# Nanobody design against a YjgF-like protein

Target, a YjgF-like protein from leotiomyceta: MVYVSGSLGIDPSTGRFVEGTVADRTDQIFRNISAILQEAGSSLKNIVKVNIFLTDMSNFQIMNEAYAKNIPEGVKPVRTCVAVKELPFGSDVEIECIAALDAV

Starting nanobody (numbered sequentially, not by an antibody scheme): QVQLVESGGGSVQAGGSLRLSCAASGNTSSIVIIGWFRQAPGKEREGVAALDPKFRMAYYADSVKGRFTVSLDNAKNTVYLQMNSLKPEDTALYYCAAEVNRKGILLLDESSYDYWGQGTQVTVSA

Predicted starting complex, target first:
Amino acid sequence: MVYVSGSLGIDPSTGRFVEGTVADRTDQIFRNISAILQEAGSSLKNIVKVNIFLTDMSNFQIMNEAYAKNIPEGVKPVRTCVAVKELPFGSDVEIECIAALDAV
Amino acid sequence: QVQLVESGGGSVQAGGSLRLSCAASGNTSSIVIIGWFRQAPGKEREGVAALDPKFRMAYYADSVKGRFTVSLDNAKNTVYLQMNSLKPEDTALYYCAAEVNRKGILLLDESSYDYWGQGTQVTVSA
């Protein structure tokens, strides 16, 4: 199993949060998670659990539209989404996940 | 209103280690992010690491990831930069900086930081 710690919408090439809405930061988070999983011998299709943290639940629908685009078709991961008072570096969204490894 | 003093610089051979300190004084409760920056001769100042002290979460430039570690001693109002596996290209004047006015999504951008130390020199010989 691959345990991916909380990921933020930071573009690794610039070291900055991507501009735009929570959806844009969600898309970047999944690009970052995808890269981590591929290095570990996994992929987004193997995600089994997702935890999503928002600083404002009014962002849920916008986040969820981006989430749905990034999750492969088929059996969806189990998911929890909650609001928190604040996140590291003033982010508005953080996502962590657990994925199964590809079969050996 | 915030003063920052770096220390711990010096000369070391490639592969060696140094630990830099950034002692903060004044209105330290207003600090939201601590950053480490460096400027090599003839180059622009670049971000090295950022620490959110509330979450104890650090973000690192790719060039130092895995070799440098930021830590915090709240009791001493001091942030440390542990530099391992040093390379000649790490030679630079190292600054710590503090963000007191949250400016959004600029972790390693110097324009986000309001207060700066005077810098401490690190020299890594081949």

All structures and binding changes here come from a model's prediction of each variant's interface, not from measurement.

## 1. F55M

The binder's Phe55, in CDR2, rests against target Glu86, Leu87 and Pro88. Methionine is predicted to be detrimental to binding, so the starting design remains the current lead. No reliable pose emerges; a flexible chain may cover this loop less well than a flat ring.

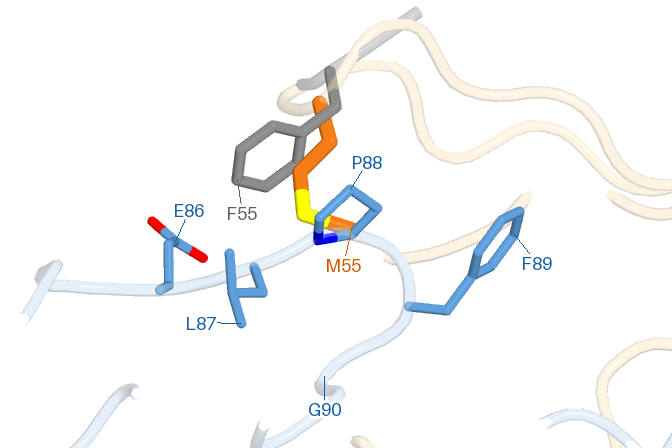
F55M overlaid on the earlier pose near target Glu86 to Gly90, with the old side chain gray, the new orange and target residues blue. Dashes in these pictures mark polar contacts in a single prediction; the text follows the consensus of the predictions, so the two can differ.

## 2. L107I + S112G

In CDR3, Leu107 touches target Ile10, Phe17 and Phe89, while Ser112 has no lasting contact. Binding is presumably enhanced, and this variant becomes the current lead.

Ile107 keeps those partners and adds Arg16. Binder Leu108 gains a backbone hydrogen bond to target Gly15, though binder Tyr59 and Ile105 lose contact with Gly15 and Glu19, respectively. Isoleucine's branching may seat the loop better, but the glycine could also contribute.

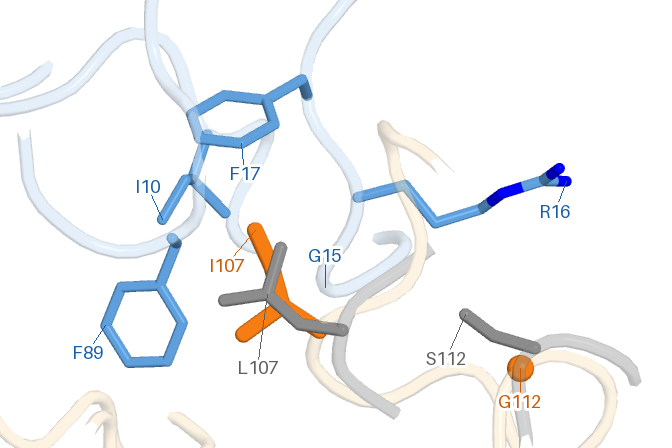
L107I + S112G, with target Ile10, Gly15, Arg16, Phe17 and Phe89.

## 3. D52W

Asp52, in CDR2, lies against target Phe89 and hydrogen-bonds to its backbone. The tryptophan variant is predicted to fall far short of the current lead. Its placement is uncertain; the indole probably crowds the site and cannot replace the carboxylate's bond.

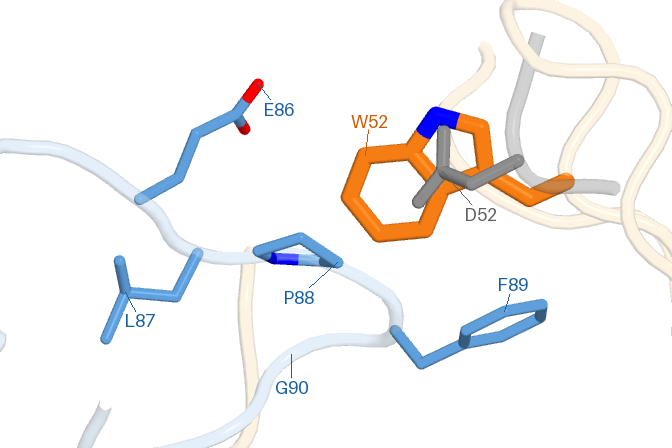
D52W beside target Glu86 to Gly90.

## 4. I33M + I107Y

Ile33, in CDR1, touches target Phe89, and Ile107 meets Ile10, Arg16, Phe17 and Phe89. The pair is predicted to be highly detrimental, with no dependable pose. Tyrosine may be too large for this hydrophobic cluster, though methionine's share is unknown.

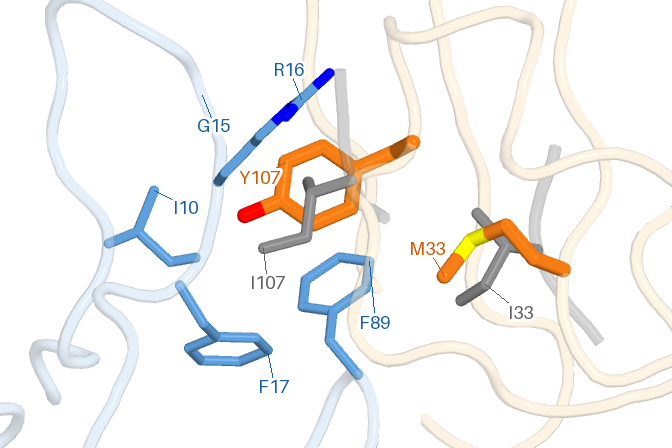
I33M + I107Y, with target Ile10, Arg16, Phe17 and Phe89.

## 5. A50D + F55L + A58L

In CDR2, Ala50 contacts target Phe89, Ala58 grazes it, and Phe55 covers Glu86 to Pro88. Binding is presumably much reduced, and the model finds no convincing complex. Burying a charge against Phe89, losing the ring at 55 or adding bulk at 58 could each be responsible.

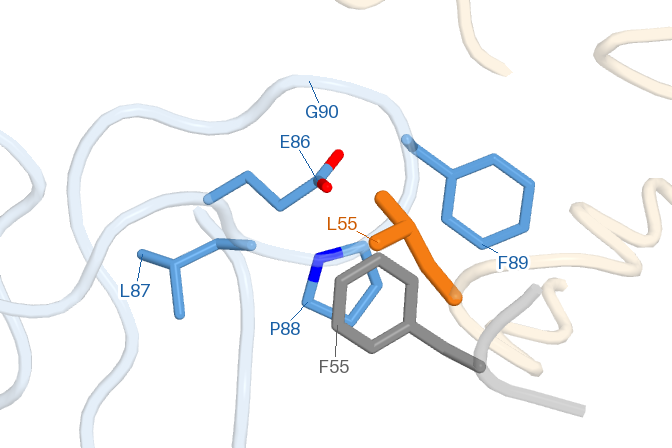
F55L overlaid on the earlier pose beside target Glu86 to Gly90.

## 6. V32L + I107T

Val32, in CDR1, has no consistent target contact, whereas Ile107 sits among target Ile10, Phe17 and Phe89. This variant is predicted to underperform the current lead badly and yields no trustworthy pose. Threonine keeps the branching but is smaller and polar, probably a poor match here; V32L may also matter.

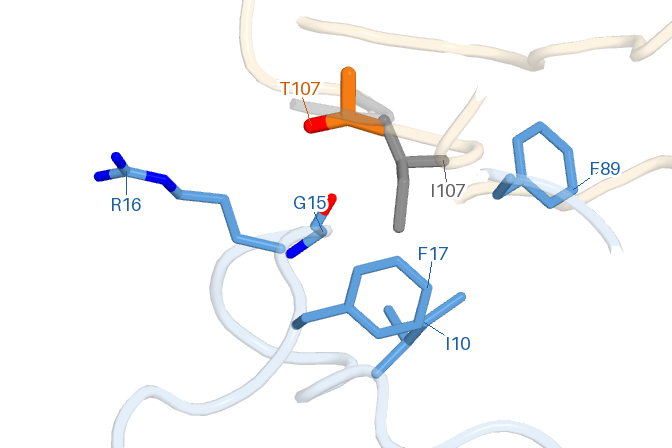
I107T overlaid on the earlier pose near target Ile10, Phe17 and Phe89.

## 7. A50D + F55I

Binder Ala50 adjoins target Phe89, and Phe55 lies along Glu86 to Pro88. These mutations are predicted to harm binding severely, leaving the pose unresolved. All three nonaromatic replacements at 55 accompany losses, suggesting the ring matters, but the two larger losses also share A50D.

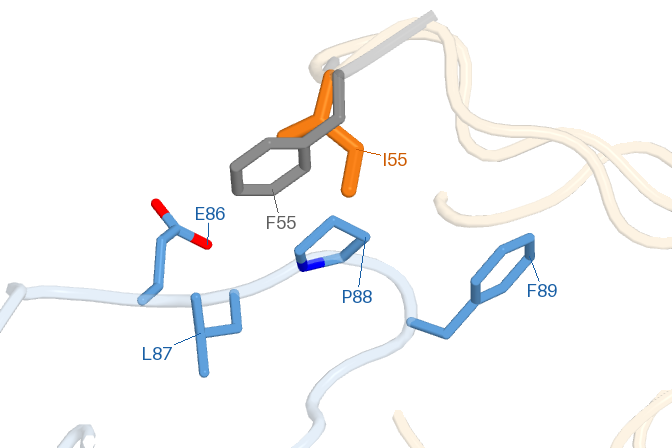
F55I overlaid on the earlier pose beside target Glu86 to Phe89.

## 8. I107Y

This time Ile107, which contacts target Ile10, Arg16, Phe17 and Phe89, changes alone. Binding presumably drops sharply, again without a credible pose. Tyrosine thus suffices for a loss like that of variant 4, and the site appears to want a medium-sized aliphatic side chain.

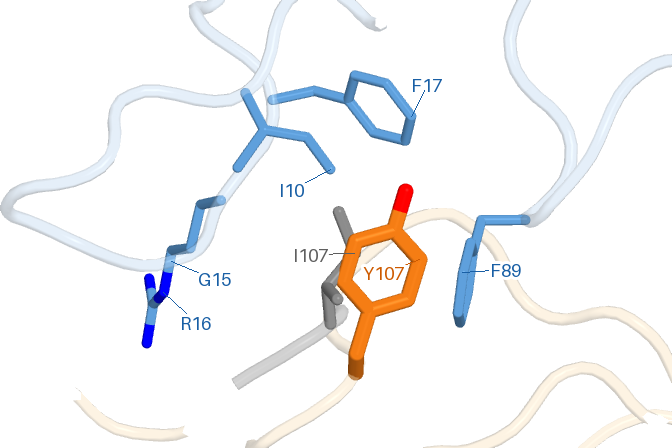
I107Y among target Ile10, Gly15, Arg16, Phe17 and Phe89.

## 9. D52F + G104I + D109W

Asp52 bonds to the target's Phe89 backbone. In CDR3, Gly104 brushes Phe17 and Phe89, and Asp109 forms a salt bridge with Arg16. The variant is predicted to trail the current lead by a wide margin and cannot be placed reliably. Removing two polar anchors while adding bulk at three sites offers several possible causes.

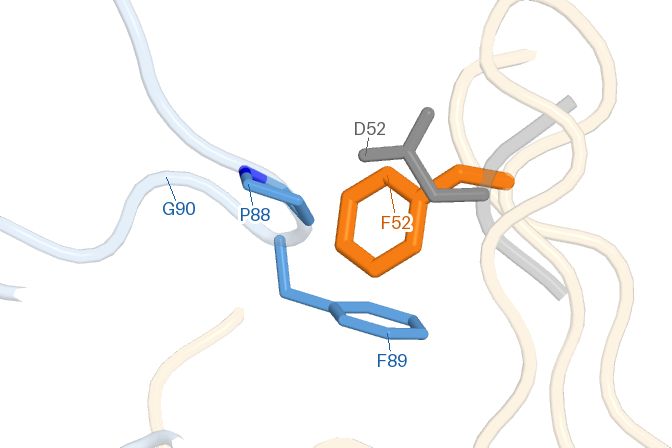
D52F overlaid on the earlier pose near target Pro88, Phe89 and Gly90.

## 10. R102H + G104A + D109E

In CDR3, Arg102 skims target Phe89 and Gly90, Gly104 skims Phe17 and Phe89, and Asp109 pairs with Arg16. The combination is predicted to be detrimental.

His102 makes no lasting contact, and Ala104 touches only lightly. Glu109 still meets Arg16 but without the salt bridge, and binder Ile107 loses Arg16. Aspartate's shorter reach may position the charge better, although no mutation is isolated.

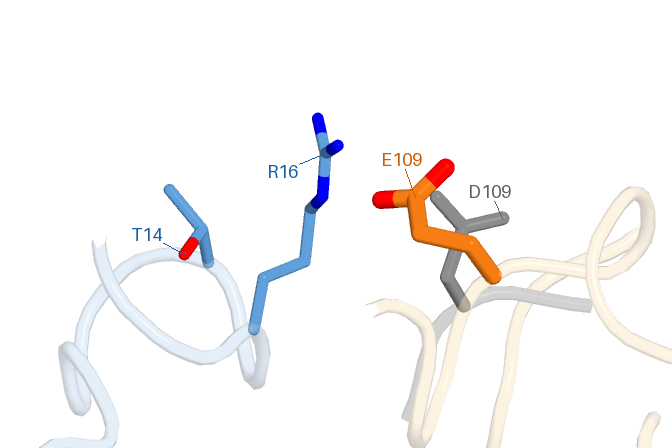
D109E beside target Thr14 and Arg16.

## 11. D52Q + R102Y

Binder Asp52 hydrogen-bonds to the target's Phe89 backbone, while Arg102 lightly touches Phe89 and Gly90. Binding is presumably greatly weakened, and no clear pose results. Like the other replacements at 52, glutamine is larger and uncharged, which may disrupt that bond; tyrosine could add crowding.

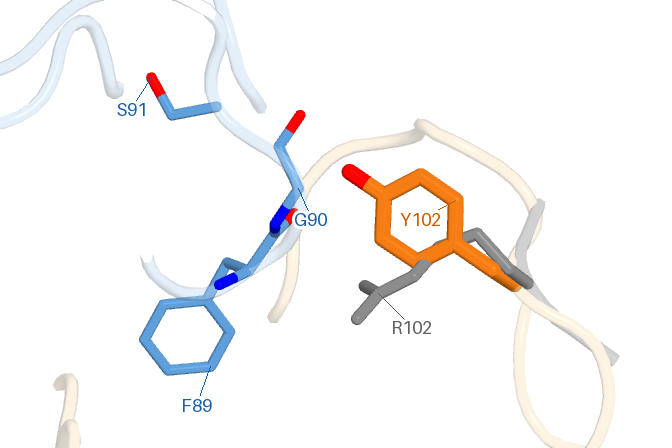
R102Y overlaid on the earlier pose near target Phe89, Gly90 and Ser91.

## 12. R102P + L108P

Arg102 grazes target Phe89 and Gly90, and Leu108 both touches Gly15 and bonds to it backbone to backbone. The variant is predicted to rank far below the current lead, with its docking uncertain. Proline lacks an amide hydrogen and restricts the backbone, so either mutation could distort CDR3.

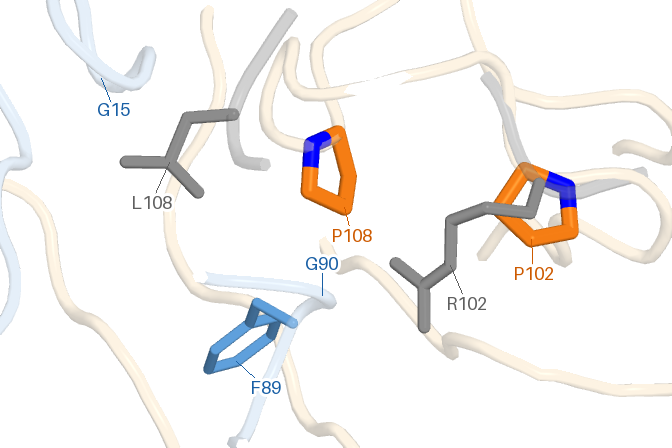
R102P + L108P overlaid on the earlier pose, with target Gly15, Phe89 and Gly90.

## 13. I105G

Ile105, in CDR3, leans on target Phe17. Glycine is predicted to benefit binding, making this the current lead. Side-chain packing gives way to a backbone hydrogen bond with Phe17, which the starting design also had. Glycine's flexibility probably helps the loop recover it.

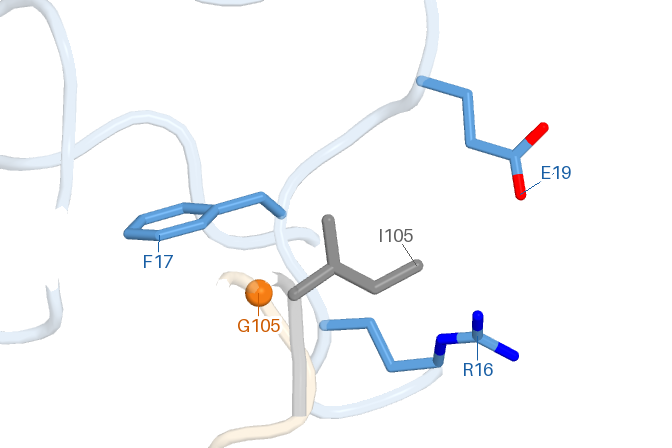
I105G beside target Arg16, Phe17 and Glu19.

## 14. I33T + N101D + S111R

Ile33 contacts target Phe89; Asn101 and Ser111, in CDR3, have no regular partners. Binding is presumably improved, and all three mutations enter the current lead.

Thr33 still touches Phe89, binder Arg102 now packs against it, and Asp101 makes no steady contact. Arg111 sits near target Arg16, a normally unfavorable pairing of like charges. A smaller residue at 33 may make room around Phe89, but the contacts do not clearly explain the gain.

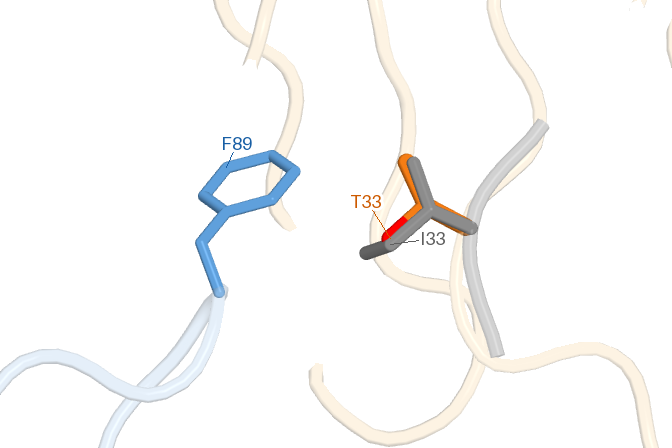
I33T against target Phe89.

## 15. T33S + G105Y + R111N

Thr33 touches target Phe89, Gly105 bonds to the Phe17 backbone, and Arg111 lies near Arg16. This variant is predicted to bind far less well than the current lead.

Ser33 keeps its contact, and Asn111 removes the like-charge pairing. Tyr105 packs against Phe17 and Arg25 without the backbone bond, and binder Tyr59 gains target Leu8. However, binder Leu106 loses Arg16, and Ile107 and Leu108 both lose backbone bonds to Gly15. Tyrosine plausibly displaces CDR3, though the other mutations may contribute.

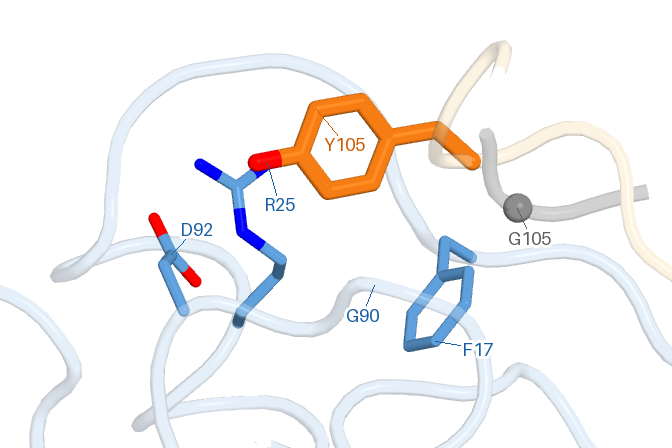
G105Y with target Phe17, Arg25, Gly90 and Asp92.

## 16. I34M + L106Y

Ile34, in CDR1, has no persistent target contact, while Leu106, in CDR3, rests on target Arg16. The pair is predicted to be beneficial and joins the current lead.

Tyr106 keeps the Arg16 contact, Met34 makes no steady one, and binder Ile107 loses its backbone bond to Gly15. A cation–π interaction with Arg16 could explain the gain, as could internal repacking by methionine.

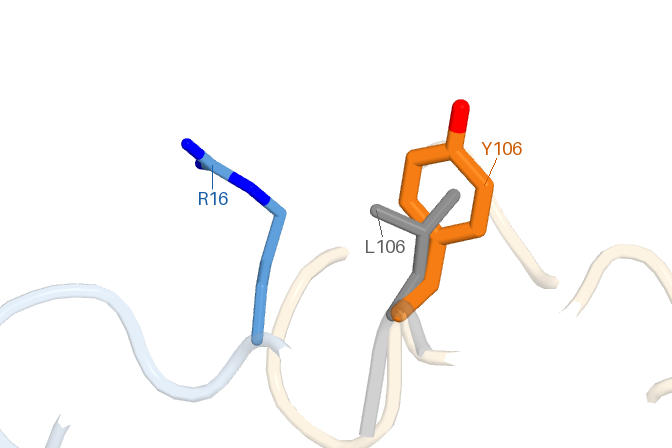
L106Y beside target Arg16.

## 17. L108T

Binder Leu108 lies against target Gly15 and shares a backbone hydrogen bond with it. With threonine, binding is presumably much reduced, and no reliable pose remains. Threonine can still make backbone bonds in principle, so leucine's hydrophobic bulk or backbone preference probably helps hold the loop.

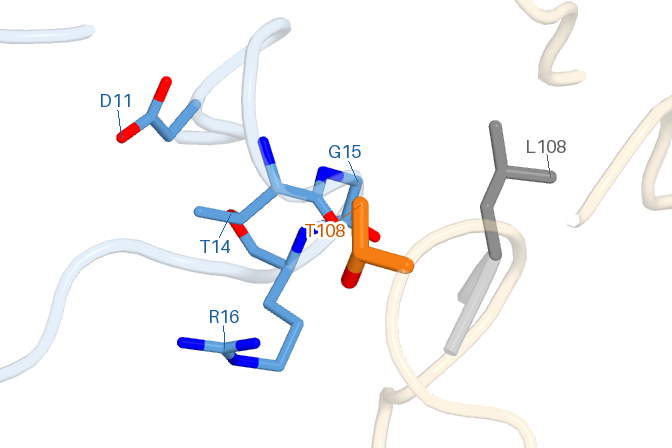
L108T overlaid on the earlier pose near target Asp11, Thr14, Gly15 and Arg16.

## The best design

Variant 16 is the best overall, with a confidently modelled interface and far better predicted binding than the start. It carries I33T + I34M + N101D + I105G + L106Y + L107I + S111R + S112G.

Final sequence: QVQLVESGGGSVQAGGSLRLSCAASGNTSSIVTMGWFRQAPGKEREGVAALDPKFRMAYYADSVKGRFTVSLDNAKNTVYLQMNSLKPEDTALYYCAAEVDRKGGYILDERGYDYWGQGTQVTVSA

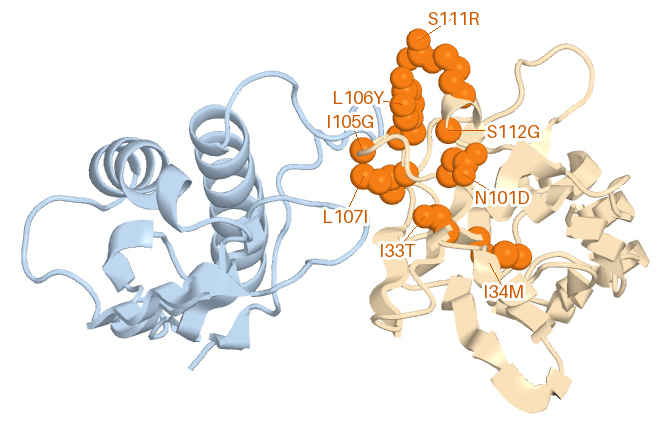
The final complex, with the target pale blue, the binder pale orange and side chains that differ from the start as orange spheres.

## What this target wants

The predictions favor gripping two target loops. Around the first, binder Thr33, Ala50, Met57, Tyr59, Arg102 and Ile107 surround target Phe89. They favor keeping a short carboxylate at 52 for the Phe89 backbone and an aromatic ring at 55 over Glu86 to Pro88, with Lys54 pairing with Glu86.

Along target Gly15 to Phe17, they favor backbone hydrogen bonds from Gly105 and Leu108, a medium aliphatic residue at 107, and aspartate at 109 for Arg16. Tyrosine suits 106, though it was tested only with I34M.

They disfavor tryptophan at 52, methionine at 55, tyrosine at 107 and threonine at 108, each tested alone. Combined mutations add weaker warnings against charge at 50, bulk at 105, replacing Asp109 and putting prolines at 102 and 108.